Q: A tryptophan stands out on one strand of the target, an ABM domain-containing protein from Micromonospora. What happens as an antibody Fv against this protein is changed?

The target sequence: MSVITLTQFTIEPGVAGALRTRHTELVAAIRSATPGLVEARLGSVDEQTWVGIWRWDCAEHLQAARRIAPDLPETAAAFSLARAITADDVAVVDEH

The starting Fv: VH: QVQLQESGPGLVKPSETLSLTCTVSGGFISRYLFTWIRQPPGKGLEWIGYINLDGSTNYNPSLKSRVTISVDTSKSQFSLKLSSVTAADTAVYYCATARNLGIFPLYALDVWGHGTTVTVSS VL: DIQMTQSPSSVSASVGDRVTITCRASQGVSWYLAWYQQKPGKAPKLLIYAANFLQSGVPSRFSGSGSGTDFTLTISSLQPEDFATYYCQQNRKYPWTFGQGTKVEIK

Here is the predicted structure of the unmutated complex.
């Protein structure tokens, strides 16, 4: 069963370009280290509110990524740009 | 935002089973870990364990032989059973939600119940 | 188990003072560190998550710093409502463990 992780970043608008770059680098680092990240999107709600929308092929691969992600320098680089972070895991129960 | 309320007997006899329920209300419930923590009188906090909505659990090894945490999603409740209690199990018991705060497991205990005092005494 | 050691055990300070509380982990916990405030007779309240992120609704006079094994909670200008006990907590490894607490008293 696939899982979507939603990560909301609250940032100062002046760092949006850096956030986009570091999100790209983080996605590459995660994919290099562990399998199962099917899609990774970064969206903007407004100039301060950005949402990473990552789809994992199964919960086990997400958990494996979670064991290693804290030790990747790309993780700290992306998250250090935010003033606040919130997150949710979403089980995909229907898709078309 | 979710709200949590503990309930159960305040007095338990030694060697019996402590049984508590946490009722979850309000807010949108997503991928939460439902957690029990205790605090003996005048002392610090001890993590007891958690349950996921899928029923999987993780317990403090110091308590694992005596602890059962369960969830009833139809009643929006989760429970704690602690068997073979002694005076050392006297404490305030809290339920709390542990939310993932990122794409990696940055769990934080962001919503707490009010706590319920359990005294183990003959 | 990862032991969390807080310093000092207690502090007396005046309104307006800068207060610093430290927390040391016996093993590295990366960013997996939270800070809680507990007032007498109340449940703990989350202040700081992931070492340095301020929880929504928490005053900006609170800040966290550190990573790995050494962490600090700072109250930049102590207010009367900050009288409480403060706990650090790691969630890098099971069991999740708390520091023994630091009591902040306002004179």

A: Every structure and binding effect described here is predicted by computation rather than measured. Numbering is sequential along each chain. The starting Fv, our first lead, has no reliable docked position.

Q: What about VH Arg99→Gly with VH Gly102→Ser, both in CDR-H3?

A: Neither original residue has contacts that can be assigned. The pair is predicted to be deleterious. The variant also lacks a dependable pose, so the cause is unclear.

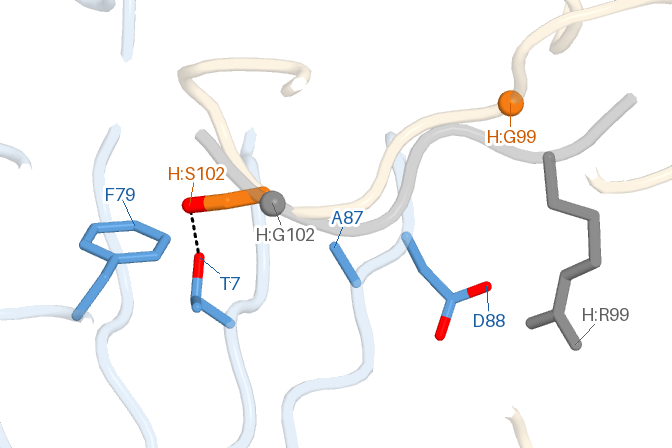
VH Arg99→Gly and Gly102→Ser with target Phe79 and Asp88; close-ups show old side chains gray, new ones orange and target residues blue. These views use one predicted model apiece and draw its polar contacts as dashes; the text goes by what most predictions agree on, which may be fewer bonds.

Q: And VH Asn100→Glu in CDR-H3 with VL Asn52→Arg in CDR-L2?

A: Again the original contacts are unknown. This variant comes out ahead in the prediction and becomes the current lead. A pose emerges, with VH Glu100 against target Arg66 and VL Arg52 hydrogen-bonded to the backbone of target Phe79 and Ala82. Either could help anchor the Fv.

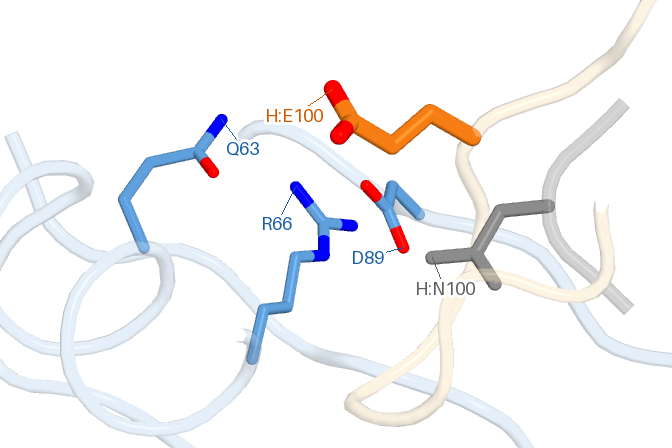
VH Asn100→Glu with target Gln63, Arg66 and Asp89.

Q: What follows from VH Arg99→Ile with VH Phe104→Arg?

A: Arg99 forms a salt bridge with target Asp88, while Phe104 rests on target Leu26, Thr75 and Phe79. Together the changes are predicted to be deleterious, and the pose becomes uncertain. Losing the bridge or putting charge into a largely nonpolar patch could be responsible.

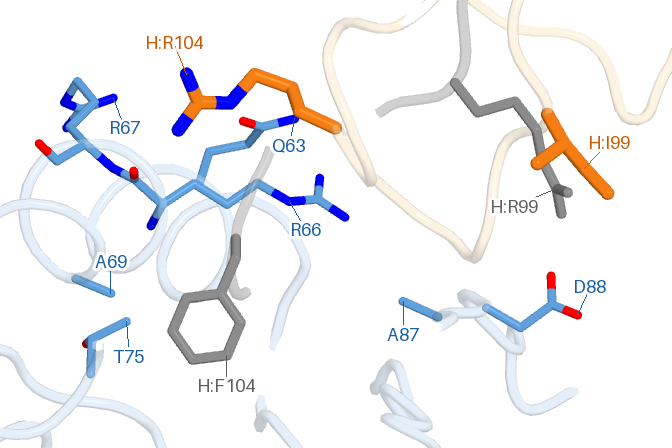
VH Arg99→Ile and Phe104→Arg, overlaid on the earlier pose, with target Thr75 and Asp88.

Q: Suppose VH Phe104→Arg accompanies VH Ile103→Val?

A: Ile103 lies against target Trp54 and Trp56, next to Phe104's patch. The variant falls far behind in the prediction, with no trustworthy pose. Arg104 is common to this and the previous variant, making it a suspect.

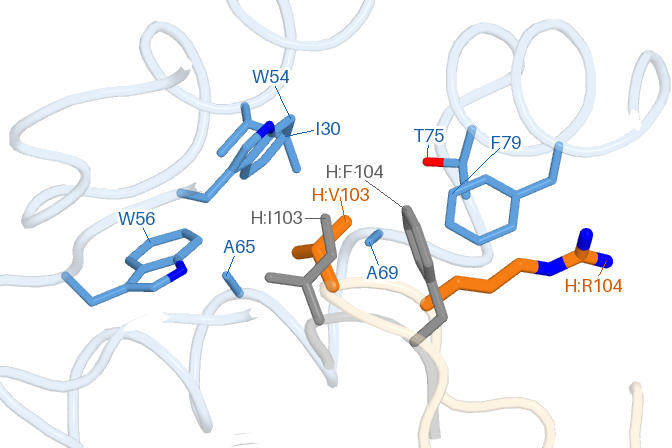
VH Ile103→Val and Phe104→Arg with target Trp54, Trp56 and Phe79.

Q: How does VH Phe104→Ile fare?

A: It replaces the ring touching target Leu26, Thr75 and Phe79, and is predicted to be neutral. Ile104 keeps Thr75 and Phe79, although VH Glu100 loses target Arg66 and VL Phe53 loses target Arg83 and Ala84. Nonpolar character may matter more here than aromaticity. The lead retains phenylalanine.

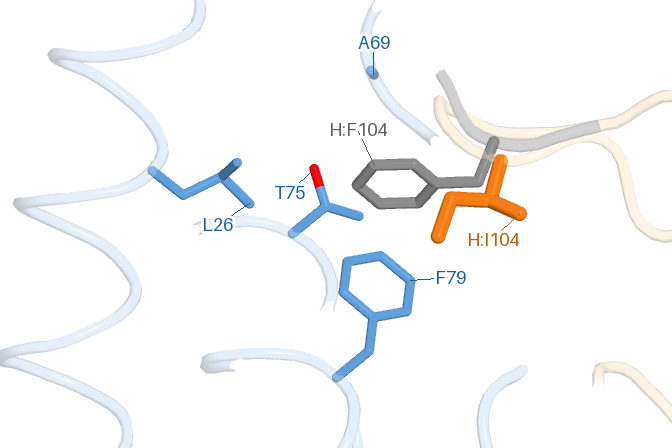
VH Phe104→Ile with target Leu26, Thr75 and Phe79.

Q: And VH Ile103→Arg?

A: This removes the isoleucine against target Trp54 and Trp56. The predicted effect is strongly deleterious, and no reliable pose remains. A long, charged side chain probably cannot be buried there.

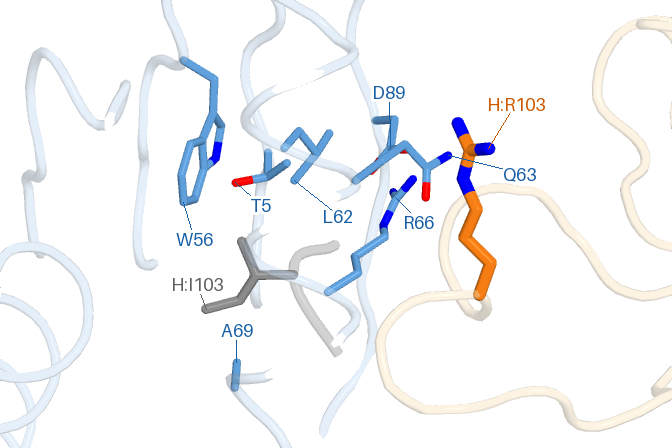
VH Ile103→Arg, overlaid on the earlier pose, with target Trp56, Leu62 and Arg66.

Q: What does VH Ile103→Val do alone?

A: It shortens that same side chain against the tryptophans. The variant comes out far ahead in the prediction and becomes the current lead. Val103 keeps both and adds target Leu62 and Ala65, while VH Phe104 reaches target Trp54 and VL Trp31 reaches target Thr75. The smaller residue seemingly lets the loop seat better. This also implicates Arg104 in the earlier pairing.

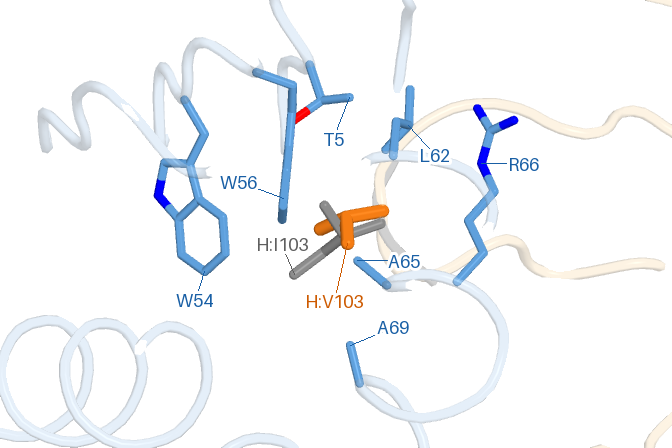
VH Ile103→Val with target Trp54, Trp56, Leu62 and Ala65.

Q: What about VH Arg31→Asn in CDR-H1?

A: Arg31 makes a salt bridge with target Asp88 and a hydrogen bond to the backbone of target Asp89. The change is predicted to be neutral and is not kept. Asn31 only grazes Asp89, so those bonds appear dispensable, perhaps because water competes for them.

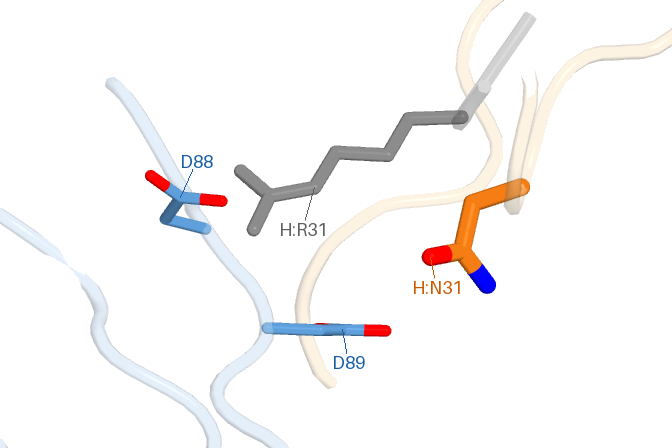
VH Arg31→Asn with target Asp88 and Asp89.

Q: And VH Arg31→Asn together with VH Arg99→Lys?

A: Arg31 has those same bonds, while Arg99 by now has no persistent target contact. The combination is predicted to be beneficial, and both changes enter the current lead. Asn31 again grazes target Asp89, Lys99 has no steady partner, and VH Phe104 gains target Pro70. Since Asn31 alone is neutral, Lys99 probably matters, perhaps by influencing loop shape.

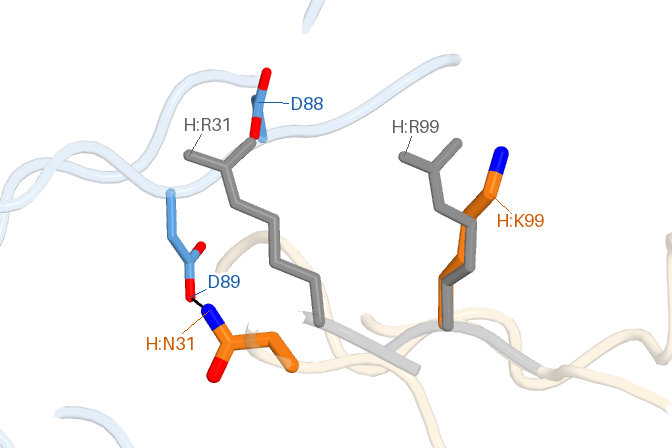
VH Arg31→Asn and Arg99→Lys with target Asp88 and Asp89.

Q: What happens with VH Asn31→Asp and VL Ser30→His, the latter in CDR-L1?

A: Asn31 brushes target Asp89, and Ser30 brushes target Pro70 and Asp71. The prediction puts this variant far behind. Asp31 brings negative charge close to Asp89, His30 only skims Asp71, and VL Trp31 loses target Thr75. Repulsion is plausible, though histidine's bulk may contribute.

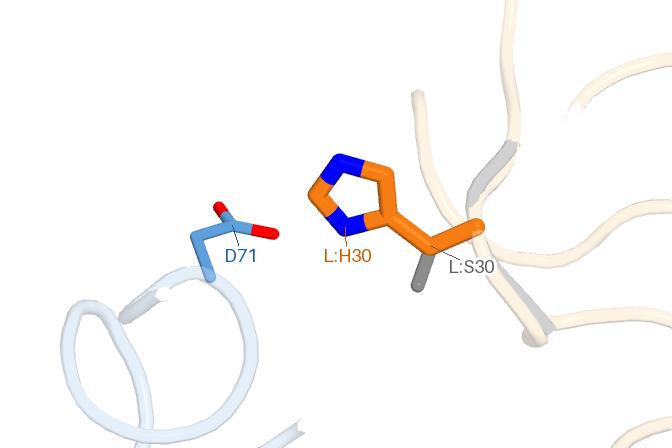
VL Ser30→His with target Asp71, the old binder overlaid on the new pose.

Q: How about VH Leu101→Arg with VL Arg92→Ser in CDR-L3?

A: Leu101 covers target Ala87, Asp88 and Asp89. Arg92 bonds to the backbone of target Arg67 and forms a salt bridge with target Asp71. The pair is predicted to be deleterious. Arg101 bridges to Asp88 but leaves Asp89, Ser92 has no lasting contact, and VL Trp31 loses target Thr75. The new bridge may not repay the loss of Arg92's bonds.

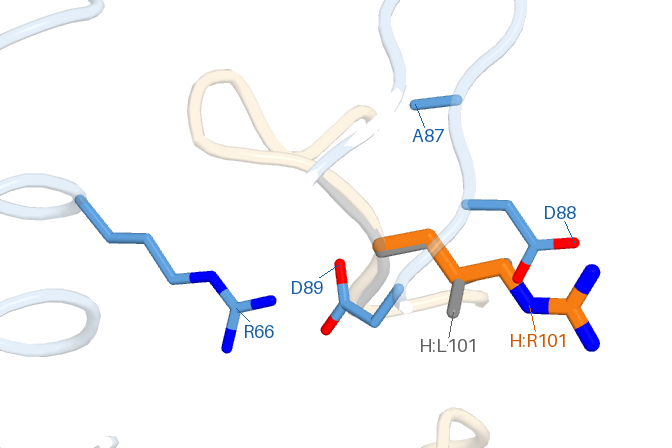
VH Leu101→Arg with target Ala87, Asp88 and Asp89.

Q: And VL Trp31→Tyr with VL Tyr32→Leu?

A: Both CDR-L1 residues lean on target Pro70, and Trp31 also touches target Thr75 and Phe79. This variant comes out ahead in the prediction and becomes the current lead. The replacements keep those contacts. VL Ser30 now packs against Pro70 and hydrogen-bonds to its backbone, while VH Phe104 leaves it. Smaller side chains may let CDR-L1 approach more closely.

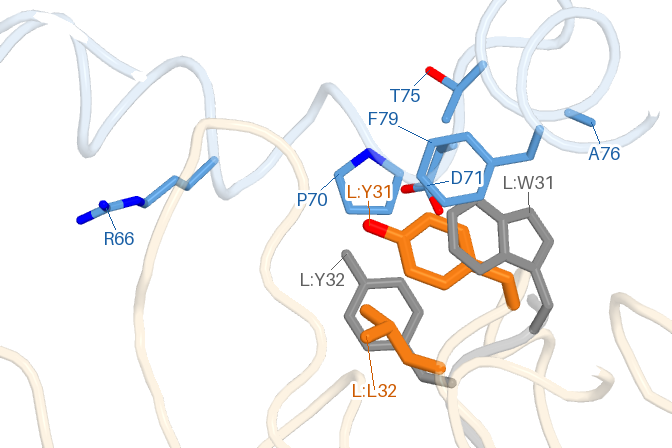
VL Trp31→Tyr and Tyr32→Leu with target Pro70, Thr75 and Phe79.

Q: What about VL Tyr49→Phe in the framework with VL Arg52→Tyr?

A: They hydrogen-bond to the target backbone, at Ile85 and Phe79 respectively. The predicted result is neutral, so the lead stands. Both bonds vanish, as does VH Glu100's backbone bond to target Arg66. VH Leu106 gains packing against target Phe79 and Thr86, which may compensate.

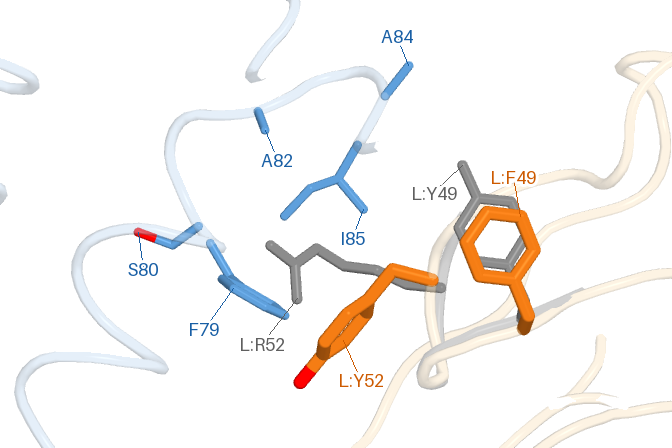
VL Tyr49→Phe and Arg52→Tyr with target Phe79 and Ile85.

Q: What does VH Leu101→Gly do?

A: It removes the side chain covering target Ala87, Asp88 and Asp89. The change is predicted to be neutral and is not adopted. Gly101 makes only glancing contact, and VH Glu100 loses hydrogen bonds to target Gln63 and Arg66. New bonds may offset this: VH Asn31 to Asp88 and Asp89, and the VH Gly102 backbone to Asp88.

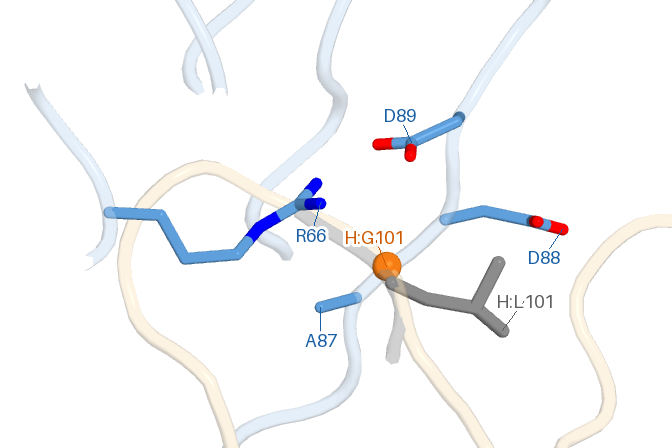
VH Leu101→Gly with target Arg66, Asp88 and Asp89.

Q: And VH Val103→Ile with VL Leu32→Glu?

A: Val103 nestles among target Trp54, Trp56, Leu62 and Ala65, and Leu32 touches target Pro70. The pair is predicted to be strongly deleterious. Ile103 trades Leu62 for target Ala69, and VH Phe104 trades Trp54 for target Thr7. Glu32 still touches Pro70, but VL Ser30 lets go of it. The earlier valine comparison implicates isoleucine, and a charge against proline may add to the cost.

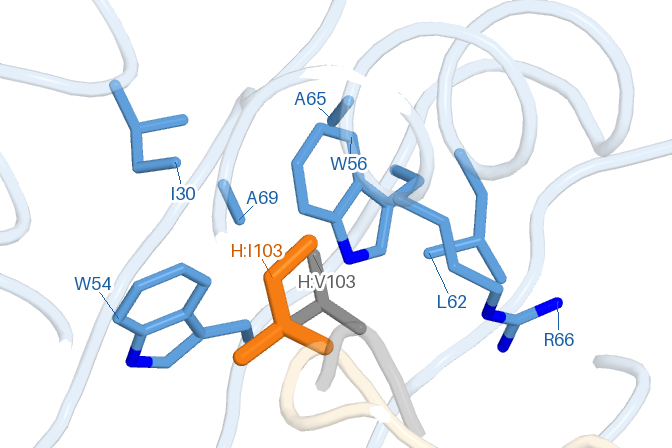
VH Val103→Ile with target Trp54, Trp56, Leu62 and Ala69.

Q: How does VH Gly102→Lys fare?

A: Gly102 hydrogen-bonds through its backbone to target Arg66 and Asp89. The variant lands far behind in the prediction. Lys102 keeps those bonds and packs against Asp89, and VH Lys99 gains a salt bridge with target Asp88. However, VH Glu100 loses target Gln63 and VH Val103 loses target Ala65. A side chain here probably disturbs the loop's fit.

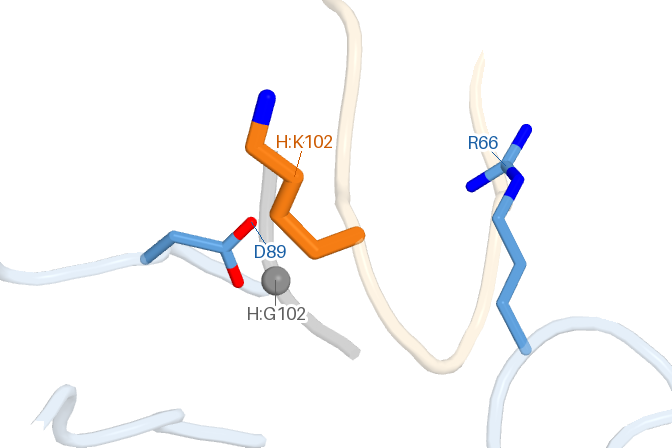
VH Gly102→Lys with target Arg66 and Asp89, the old binder overlaid on the new pose.

Q: And VH Leu101→His with VL Ser30→Met?

A: Leu101 spans target Ala87 to Asp89, while Ser30 touches and hydrogen-bonds to target Pro70. The prediction is strongly deleterious. His101 loses Asp89, and Met30 merely skims Pro70 and its neighbors. VH Phe104 gains target Thr7, but VH Glu100 and VL Arg92 lose their bonds to target Gln63 and Arg67, respectively. Bulk at either position could be displacing the loops.

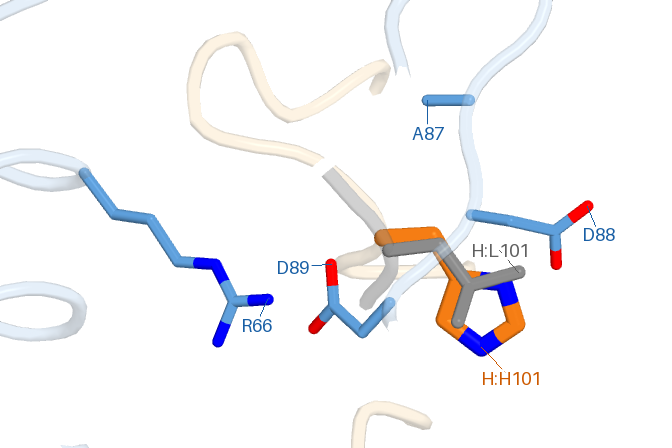
VH Leu101→His with target Ala87, Asp88 and Asp89.

Q: Which design is best overall?

A: The one carrying VH Asn31, Lys99, Glu100 and Val103 with VL Tyr31, Leu32 and Arg52. It comes out far ahead of the start in the prediction, with a confidently modelled interface.

Its sequence: VH: QVQLQESGPGLVKPSETLSLTCTVSGGFISNYLFTWIRQPPGKGLEWIGYINLDGSTNYNPSLKSRVTISVDTSKSQFSLKLSSVTAADTAVYYCATAKELGVFPLYALDVWGHGTTVTVSS VL: DIQMTQSPSSVSASVGDRVTITCRASQGVSYLLAWYQQKPGKAPKLLIYAARFLQSGVPSRFSGSGSGTDFTLTISSLQPEDFATYYCQQNRKYPWTFGQGTKVEIK

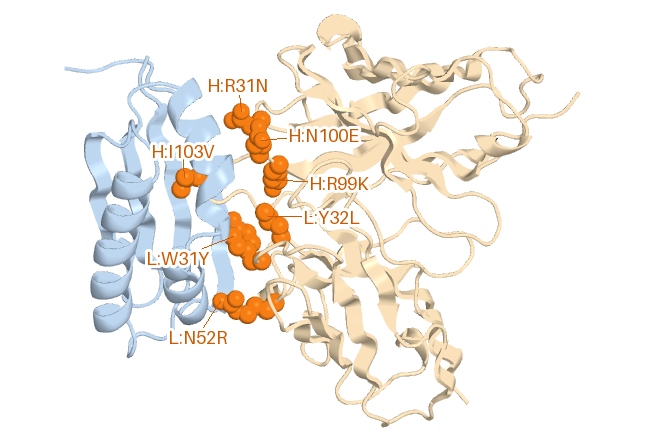
The final complex, target pale blue and binder pale orange, with side chains that differ from the start as orange spheres.

Q: What does this target want from a binder?

A: The predictions favor a nonpolar CDR-H3 tip: a small valine at VH 103 against target Trp54, Trp56, Leu62 and Ala65, and phenylalanine or isoleucine at VH 104 against target Thr75 and Phe79. They favor glycine at VH 102, with VH Glu100 pairing with target Arg66 and lysine at VH 99 probably helping indirectly. Around target Pro70 they favor VL Ser30, Tyr31 and Leu32, with VL Arg92 bridging to target Asp71. VL Tyr49 and Arg52 bond to the target backbone but appear replaceable, as does VH Leu101 by glycine.

The clearest things to avoid are arginine at VH 103 or 104, isoleucine at VH 103 and lysine at VH 102. Paired changes also caution against acidic residues at VH 31 or VL 32, bulk at VL 30, and arginine or histidine at VH 101. Overall, the predictions favor a close fit over added salt bridges.